A minibinder for a bacterial DUF7768 domain

How can a helical binder hold a surface that mixes backbone hydrogen-bonding groups, greasy side chains and charges? That is the problem posed by this site on a bacterial DUF7768 domain-containing protein, where strand, loop and helix lie close together.

The target sequence is: MNLKNVIILTPYKGESKENIRYAKLALLDSLLRGEAPFARHLLYTQVLDYNIPKEREVGIEAGISWYQKADLCAVYTDNGFSSDMREGIQRAKENDVEIELRSIDDKLDFNKARNKIDGLV

Our starting binder, 80 residues long, is: MRYNIEGKESIFETLKELLKKVSTSEEAKELLEKFEEAIEKFADFEEENGDEEDEEEADRLYEEINQSAVELLKFILDNQ

Co-folded model of the target and the binder:
Amino acid sequence: MNLKNVIILTPYKGESKENIRYAKLALLDSLLRGEAPFARHLLYTQVLDYNIPKEREVGIEAGISWYQKADLCAVYTDNGFSSDMREGIQRAKENDVEIELRSIDDKLDFNKARNKIDGLV
Amino acid sequence: MRYNIEGKESIFETLKELLKKVSTSEEAKELLEKFEEAIEKFADFEEENGDEEDEEEADRLYEEINQSAVELLKFILDNQ
Repeated sequence: MNLKNVIILTPYKGESKENIRYAKLALLDSLLRGEAPFARHLLYTQVLDYNIPKEREVGIEAGISWYQKADLCAVYTDNGFSSDMREGIQRAKENDVEIELRSIDDKLDFNKARNKIDGLV
Repeated sequence: MRYNIEGKESIFETLKELLKKVSTSEEAKELLEKFEEAIEKFADFEEENGDEEDEEEADRLYEEINQSAVELLKFILDNQ
């Protein structure tokens, strides 16, 4: 049985530490749900400098291409909506990808999650 | 299937605040009410029936919460 392929939408405005932390928590939340999450802001920024407009455009367009294959677009709402999130939501609509809004319990952390991960597999 | 009603209530408050910045129309009020009512309907169902015995109905009611939330979000984004 294949896991749901989930596009993770969280705010991104530069490489703010809070945005990175929240994106990691959203990715973790999706993994704990038993999904196959994809967080473009955590992945492509490993090799692209989003302060360079063309590199940011490449990363965004690569990430948006995944909407053609995604089962779900999970929008994490706790820290507001950036222009990148609005664009992603529009692309999910254009590709008929189901959208789900989510909020993360502020007590979620990776250390407590390890025991739950052991129970998933 | 994970049910997180507290999370949906948090989303409701977030979208309610965003909606205030965008529109006070009757359509806006109806969309917000629809989302709130979907949350209440799920909560009432769980109180009366327990979520473990009727997964299909629980899933349906929970999905209605998300559908109403997405409809409200689309309205907010279209009116910015």

Every structure and binding outcome here is computed, and none has been checked by experiment. Each candidate makes one substitution in the running best binder and is compared with it.

We begin with lysine 8 to isoleucine, in the binder's first helix, where the lysine hydrogen-bonds to the backbone of target Leu101. In silico, affinity declines, and no reliable pose emerges. Isoleucine's side chain cannot make that bond, which probably explains the loss.

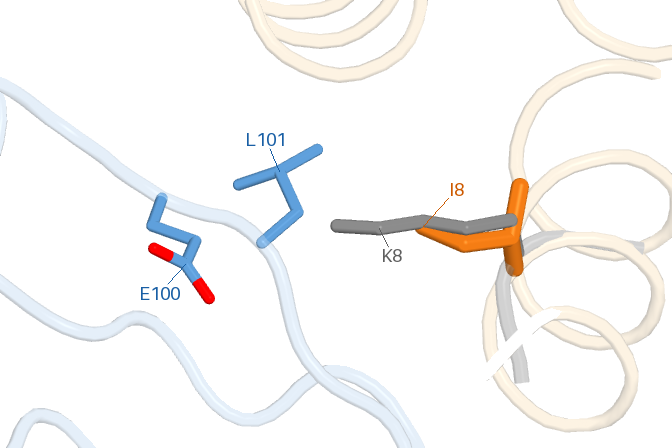
Lysine 8 to isoleucine, overlaid on the earlier pose near target Glu100 and Leu101, with the old side chain gray, the new orange and target residues blue. In every panel, a dashed line is a polar contact in that particular model; a bond that most other predictions lack is treated as absent in the text.

Next is leucine 77 to tryptophan, in the third helix. The leucine rests against target Arg86 and Ile89. The thing to know is that this weakens the predicted interaction. The binder's placement becomes uncertain, perhaps because the rigid indole is too bulky here.

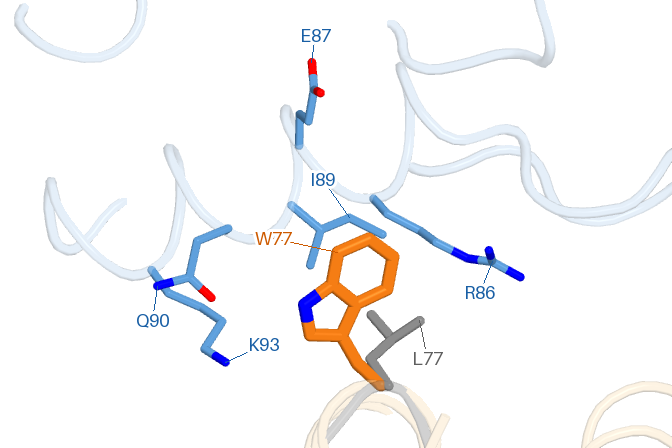
Leucine 77 to tryptophan, overlaid near target Arg86, Glu87, Ile89, Gln90 and Lys93.

In the same helix, take alanine 69 to phenylalanine. The alanine only grazes target Leu101. Following this substitution, the binder is expected to bind more weakly. It finds no convincing pose, suggesting that there is too little room for a ring.

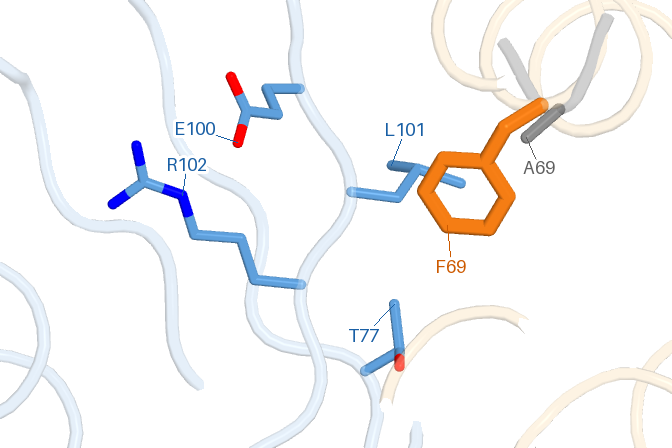
Alanine 69 to phenylalanine, overlaid near target Thr77, Glu100, Leu101 and Arg102.

Glutamine 80 to isoleucine changes the binder's terminal residue, which hydrogen-bonds to target Arg86. As far as predicted binding goes, this is detrimental. The pose is unresolved, but a hydrocarbon side chain is plausibly a poor partner for arginine's charged tip.

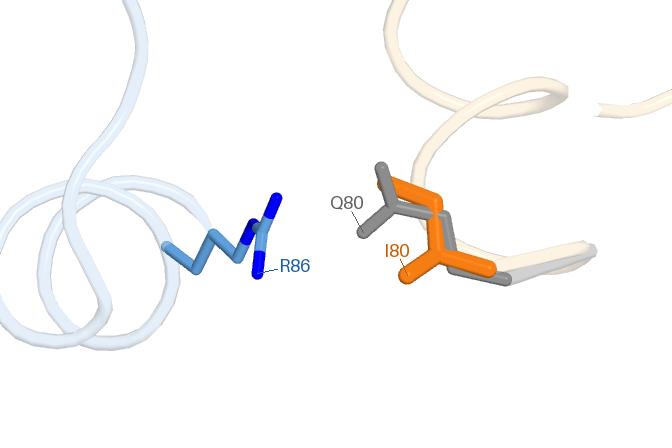
Glutamine 80 to isoleucine, overlaid near target Arg86.

Now consider isoleucine 11 to tyrosine. This first-helix isoleucine lies against target Leu101, Arg102 and Ser103. Computed affinity falls, with no dependable pose. The larger, flatter tyrosine may not fit the space that isoleucine fills.

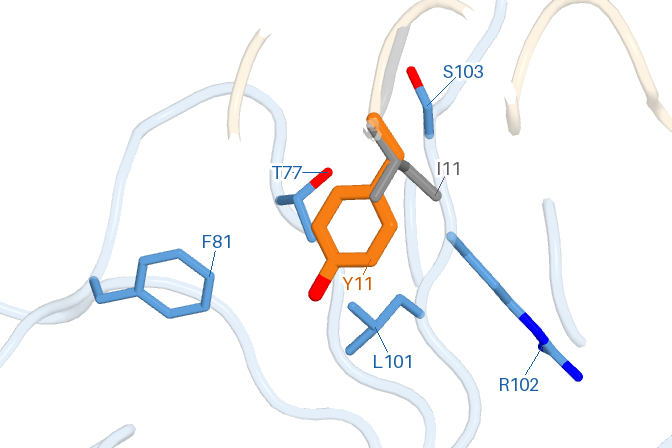
Isoleucine 11 to tyrosine, overlaid near target Thr77, Phe81, Leu101, Arg102 and Ser103.

Leucine 77 to methionine revisits the contact with target Arg86 and Ile89. This strengthens the modelled interaction and gives us a new running best. Met77 stays against Arg86, while binder Leu73 takes up the contact with Ile89. A slender, flexible chain seems to settle here more easily than leucine or tryptophan.

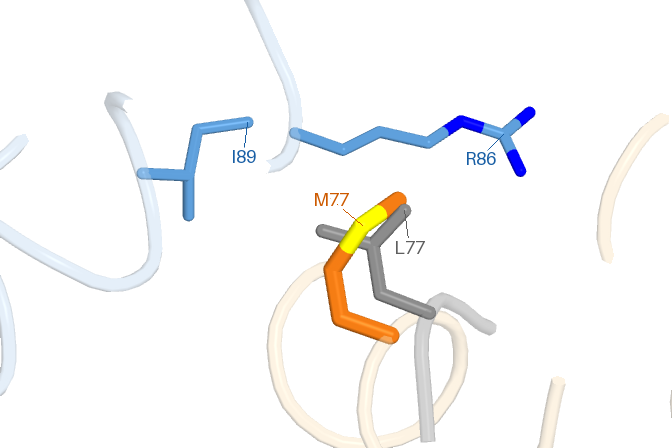
Leucine 77 to methionine, with target Arg86 and Ile89.

With Met77 in place, we try valine 70 to isoleucine, where the third helix meets target Ile99. The binder is now predicted to bind far more weakly, and cannot be placed reliably. The addition is a single carbon, so the fit may already be tight.

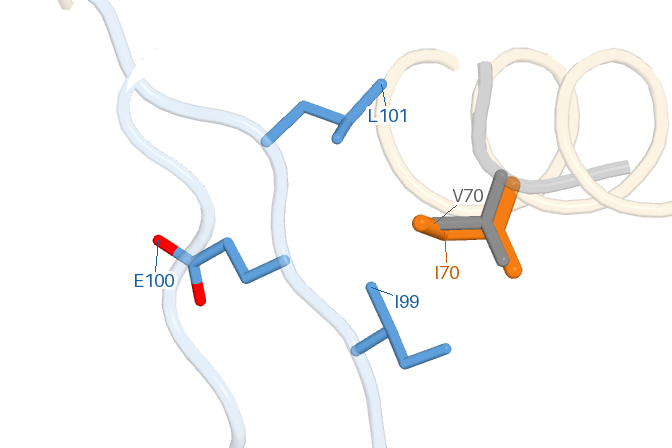
Valine 70 to isoleucine, with target Ile99, Glu100 and Leu101.

One turn away comes asparagine 66 to glutamine. In the running best, the asparagine hydrogen-bonds to the backbone of target Ile99 and Leu101 and leans on Glu100. For predicted binding, this is highly detrimental, and no clear pose results. Glutamine keeps the amide, but its extra methylene probably carries it out of register with the strand.

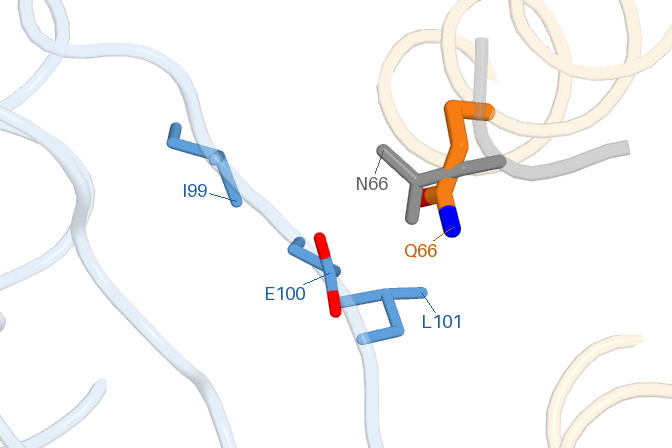
Asparagine 66 to glutamine, with target Ile99, Glu100 and Leu101.

Asparagine 4 to tyrosine alters a binder loop residue that just brushes target Ser103. In silico, affinity declines. Tyr4 reaches target Asp105, while binder Leu73 loses its contact with Ile89. The peripheral gain may not repay the packing lost elsewhere.

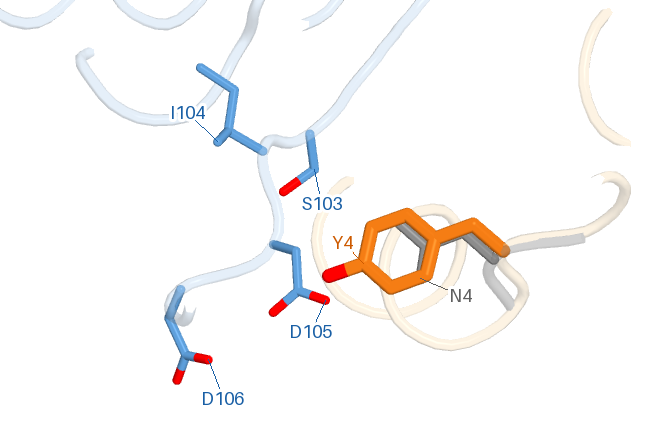
Asparagine 4 to tyrosine, with target Ser103, Ile104, Asp105 and Asp106.

Alanine 69 to glycine returns us to the light contact with target Leu101. This strengthens the predicted interaction and is carried forward. Gly69 still only skims Leu101. Binder Met77 gains target Phe81, but binder Leu73 leaves Leu101 and binder Asp78 loses its salt bridge to target Lys93. These contacts do not explain the gain, though the phenylalanine result also suggests limited space.

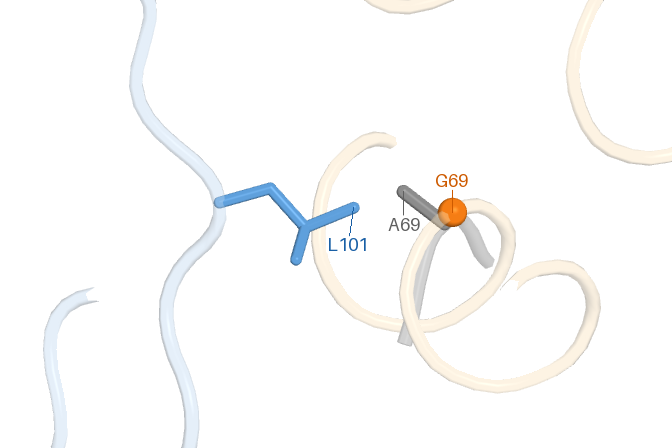
Alanine 69 to glycine, with target Leu101.

Next comes glutamine 80 to glutamate. By this stage, the glutamine makes only marginal contact with target Arg86. Following the substitution, the binder is expected to bind more strongly, so Glu80 joins Met77 and Gly69 in the running best. It lies against Arg86 and forms a salt bridge, while Met77 trades target Phe81 for Ile89. The likely benefit is charge pairing, which neither glutamine nor isoleucine offers.

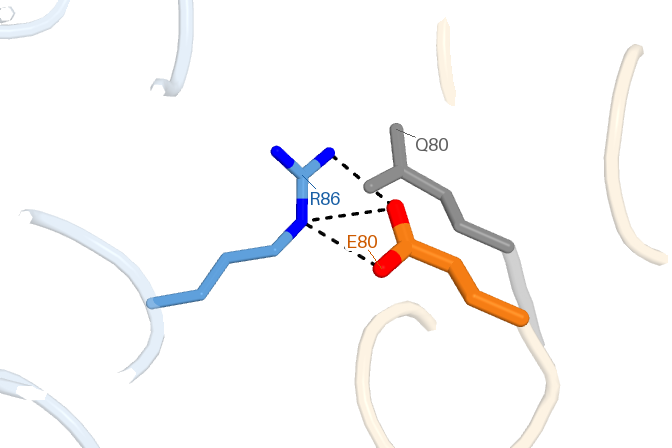
Glutamine 80 to glutamate, with target Arg86.

Glutamate 48 to lysine reverses a charge in the second helix, at a residue with no lasting target contact. As far as predicted binding goes, this is essentially neutral, and Glu48 stays. The lysine finds no steady partner either, presumably being too far away.

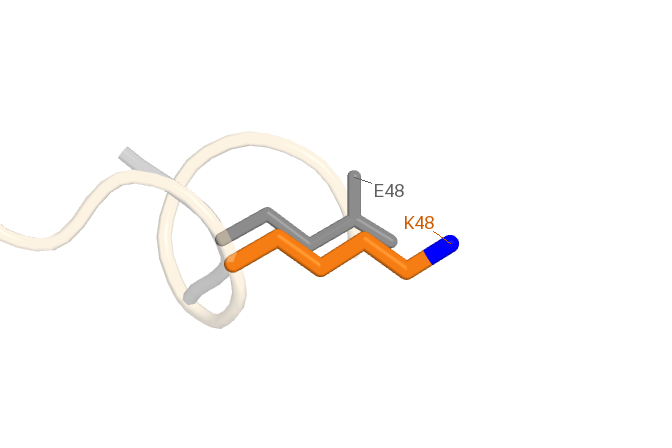
Glutamate 48 to lysine, with no target residue close enough to draw.

Isoleucine 11 to asparagine changes the side chain lying along target Leu101, Arg102 and Ser103. Computed affinity drops sharply. Asn11 hydrogen-bonds to target Thr77 and the Leu101 backbone, and touches Leu101 and Arg102. But the pose shifts: binder Met1 meets target Lys93, Asp96 and Val97, while the backbone bonds from binder Lys8 to Leu101 and binder Asn66 to Ile99 disappear. Taken with tyrosine, this suggests that isoleucine's compact, nonpolar shape keeps the binder aligned.

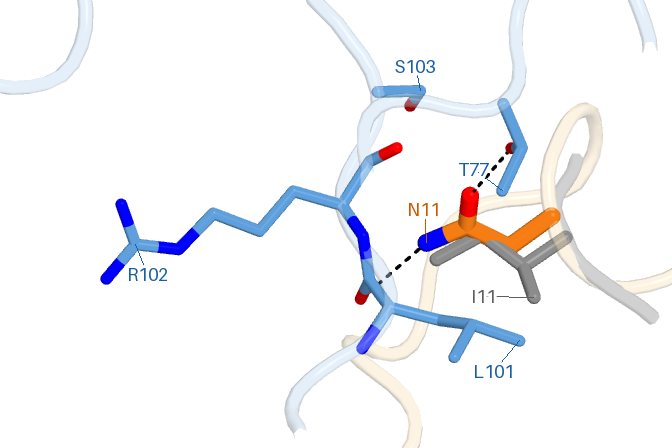
Isoleucine 11 to asparagine, with target Thr77, Leu101, Arg102 and Ser103.

Further along that helix is leucine 18 to asparagine, where the leucine sits against target Phe81. This weakens the modelled interaction. Asn18 still touches the ring, but a polar amide is probably a poorer cover for it.

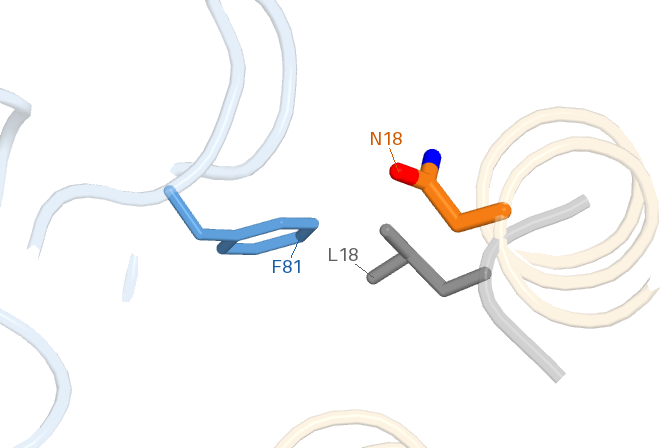
Leucine 18 to asparagine, with target Phe81.

Asparagine 66 to tyrosine replaces the residue that bonds to the backbone of target Ile99 and Leu101 and contacts Glu100. The binder is predicted to bind far more weakly, with no trustworthy pose. A bulky phenol presumably cannot reproduce the short amide's geometry.

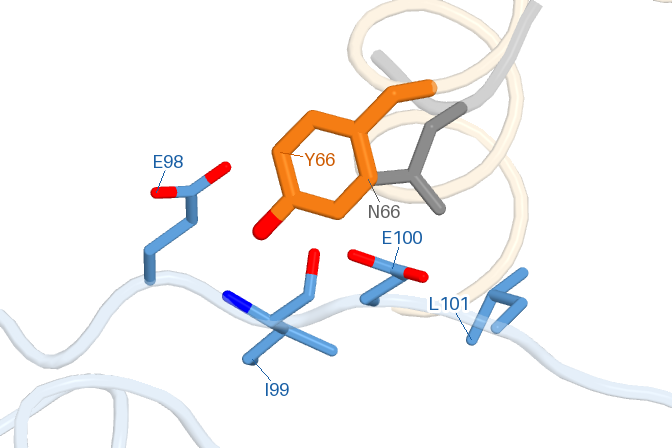
Asparagine 66 to tyrosine, overlaid near target Glu98, Ile99, Glu100 and Leu101.

We also try asparagine 66 to glutamine with Gly69 and Glu80 present, starting from those same asparagine contacts. For predicted binding, it is again highly detrimental. This time there is a pose to inspect: Gln66 touches target Glu100 but makes neither backbone bond, supporting the idea that length matters.

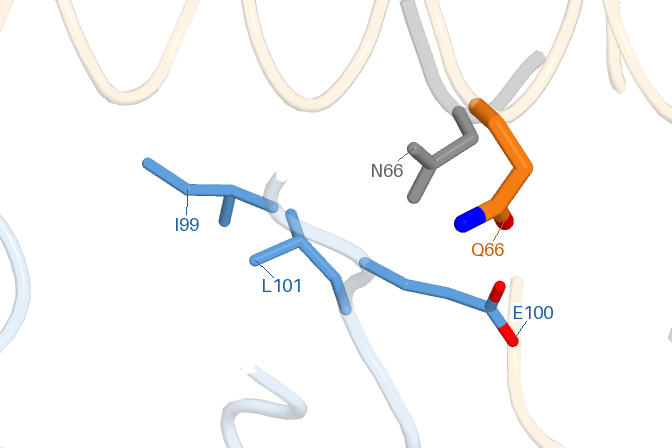
Asparagine 66 to glutamine in the newer background, with target Ile99, Glu100 and Leu101.

The best design overall thus carries leucine 77 to methionine, alanine 69 to glycine and glutamine 80 to glutamate. It is predicted to bind far better than the start, with a confidently modelled interface that includes the salt bridge from binder Asp78 to target Lys93.

Its sequence is: MRYNIEGKESIFETLKELLKKVSTSEEAKELLEKFEEAIEKFADFEEENGDEEDEEEADRLYEEINQSGVELLKFIMDNE

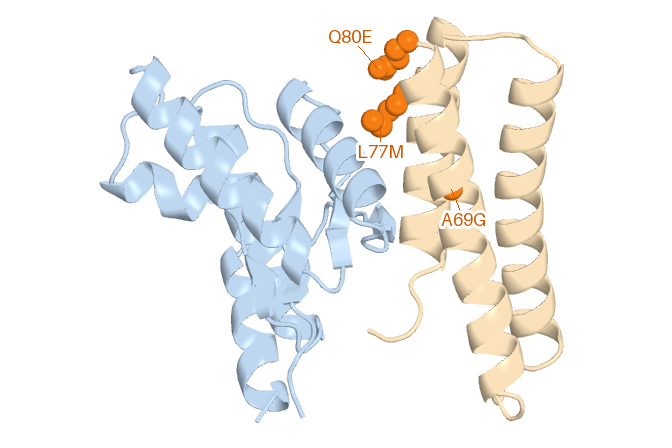
The final complex, with the target pale blue, the binder pale orange and side chains that differ from the start as orange spheres.

So what does this target want? Along its strand from Ile99 to Leu101, the predictions favor backbone hydrogen bonds from binder Asn66 and Lys8, compact nonpolar packing from binder Ile11 and Val70, and minimal bulk at binder position 69. Target Phe81 is covered by binder Leu15, Leu18 and Leu73, though of these only Leu18 is tested. At target Arg86, the predictions favor a flexible methionine at binder position 77 and a negative charge at 80.

They disfavor aromatic rings at binder positions 4, 11, 66, 69 and 77, asparagine at 11 or 18, isoleucine in place of the polar residues at 8 or 80, and even one extra carbon at 66 or 70.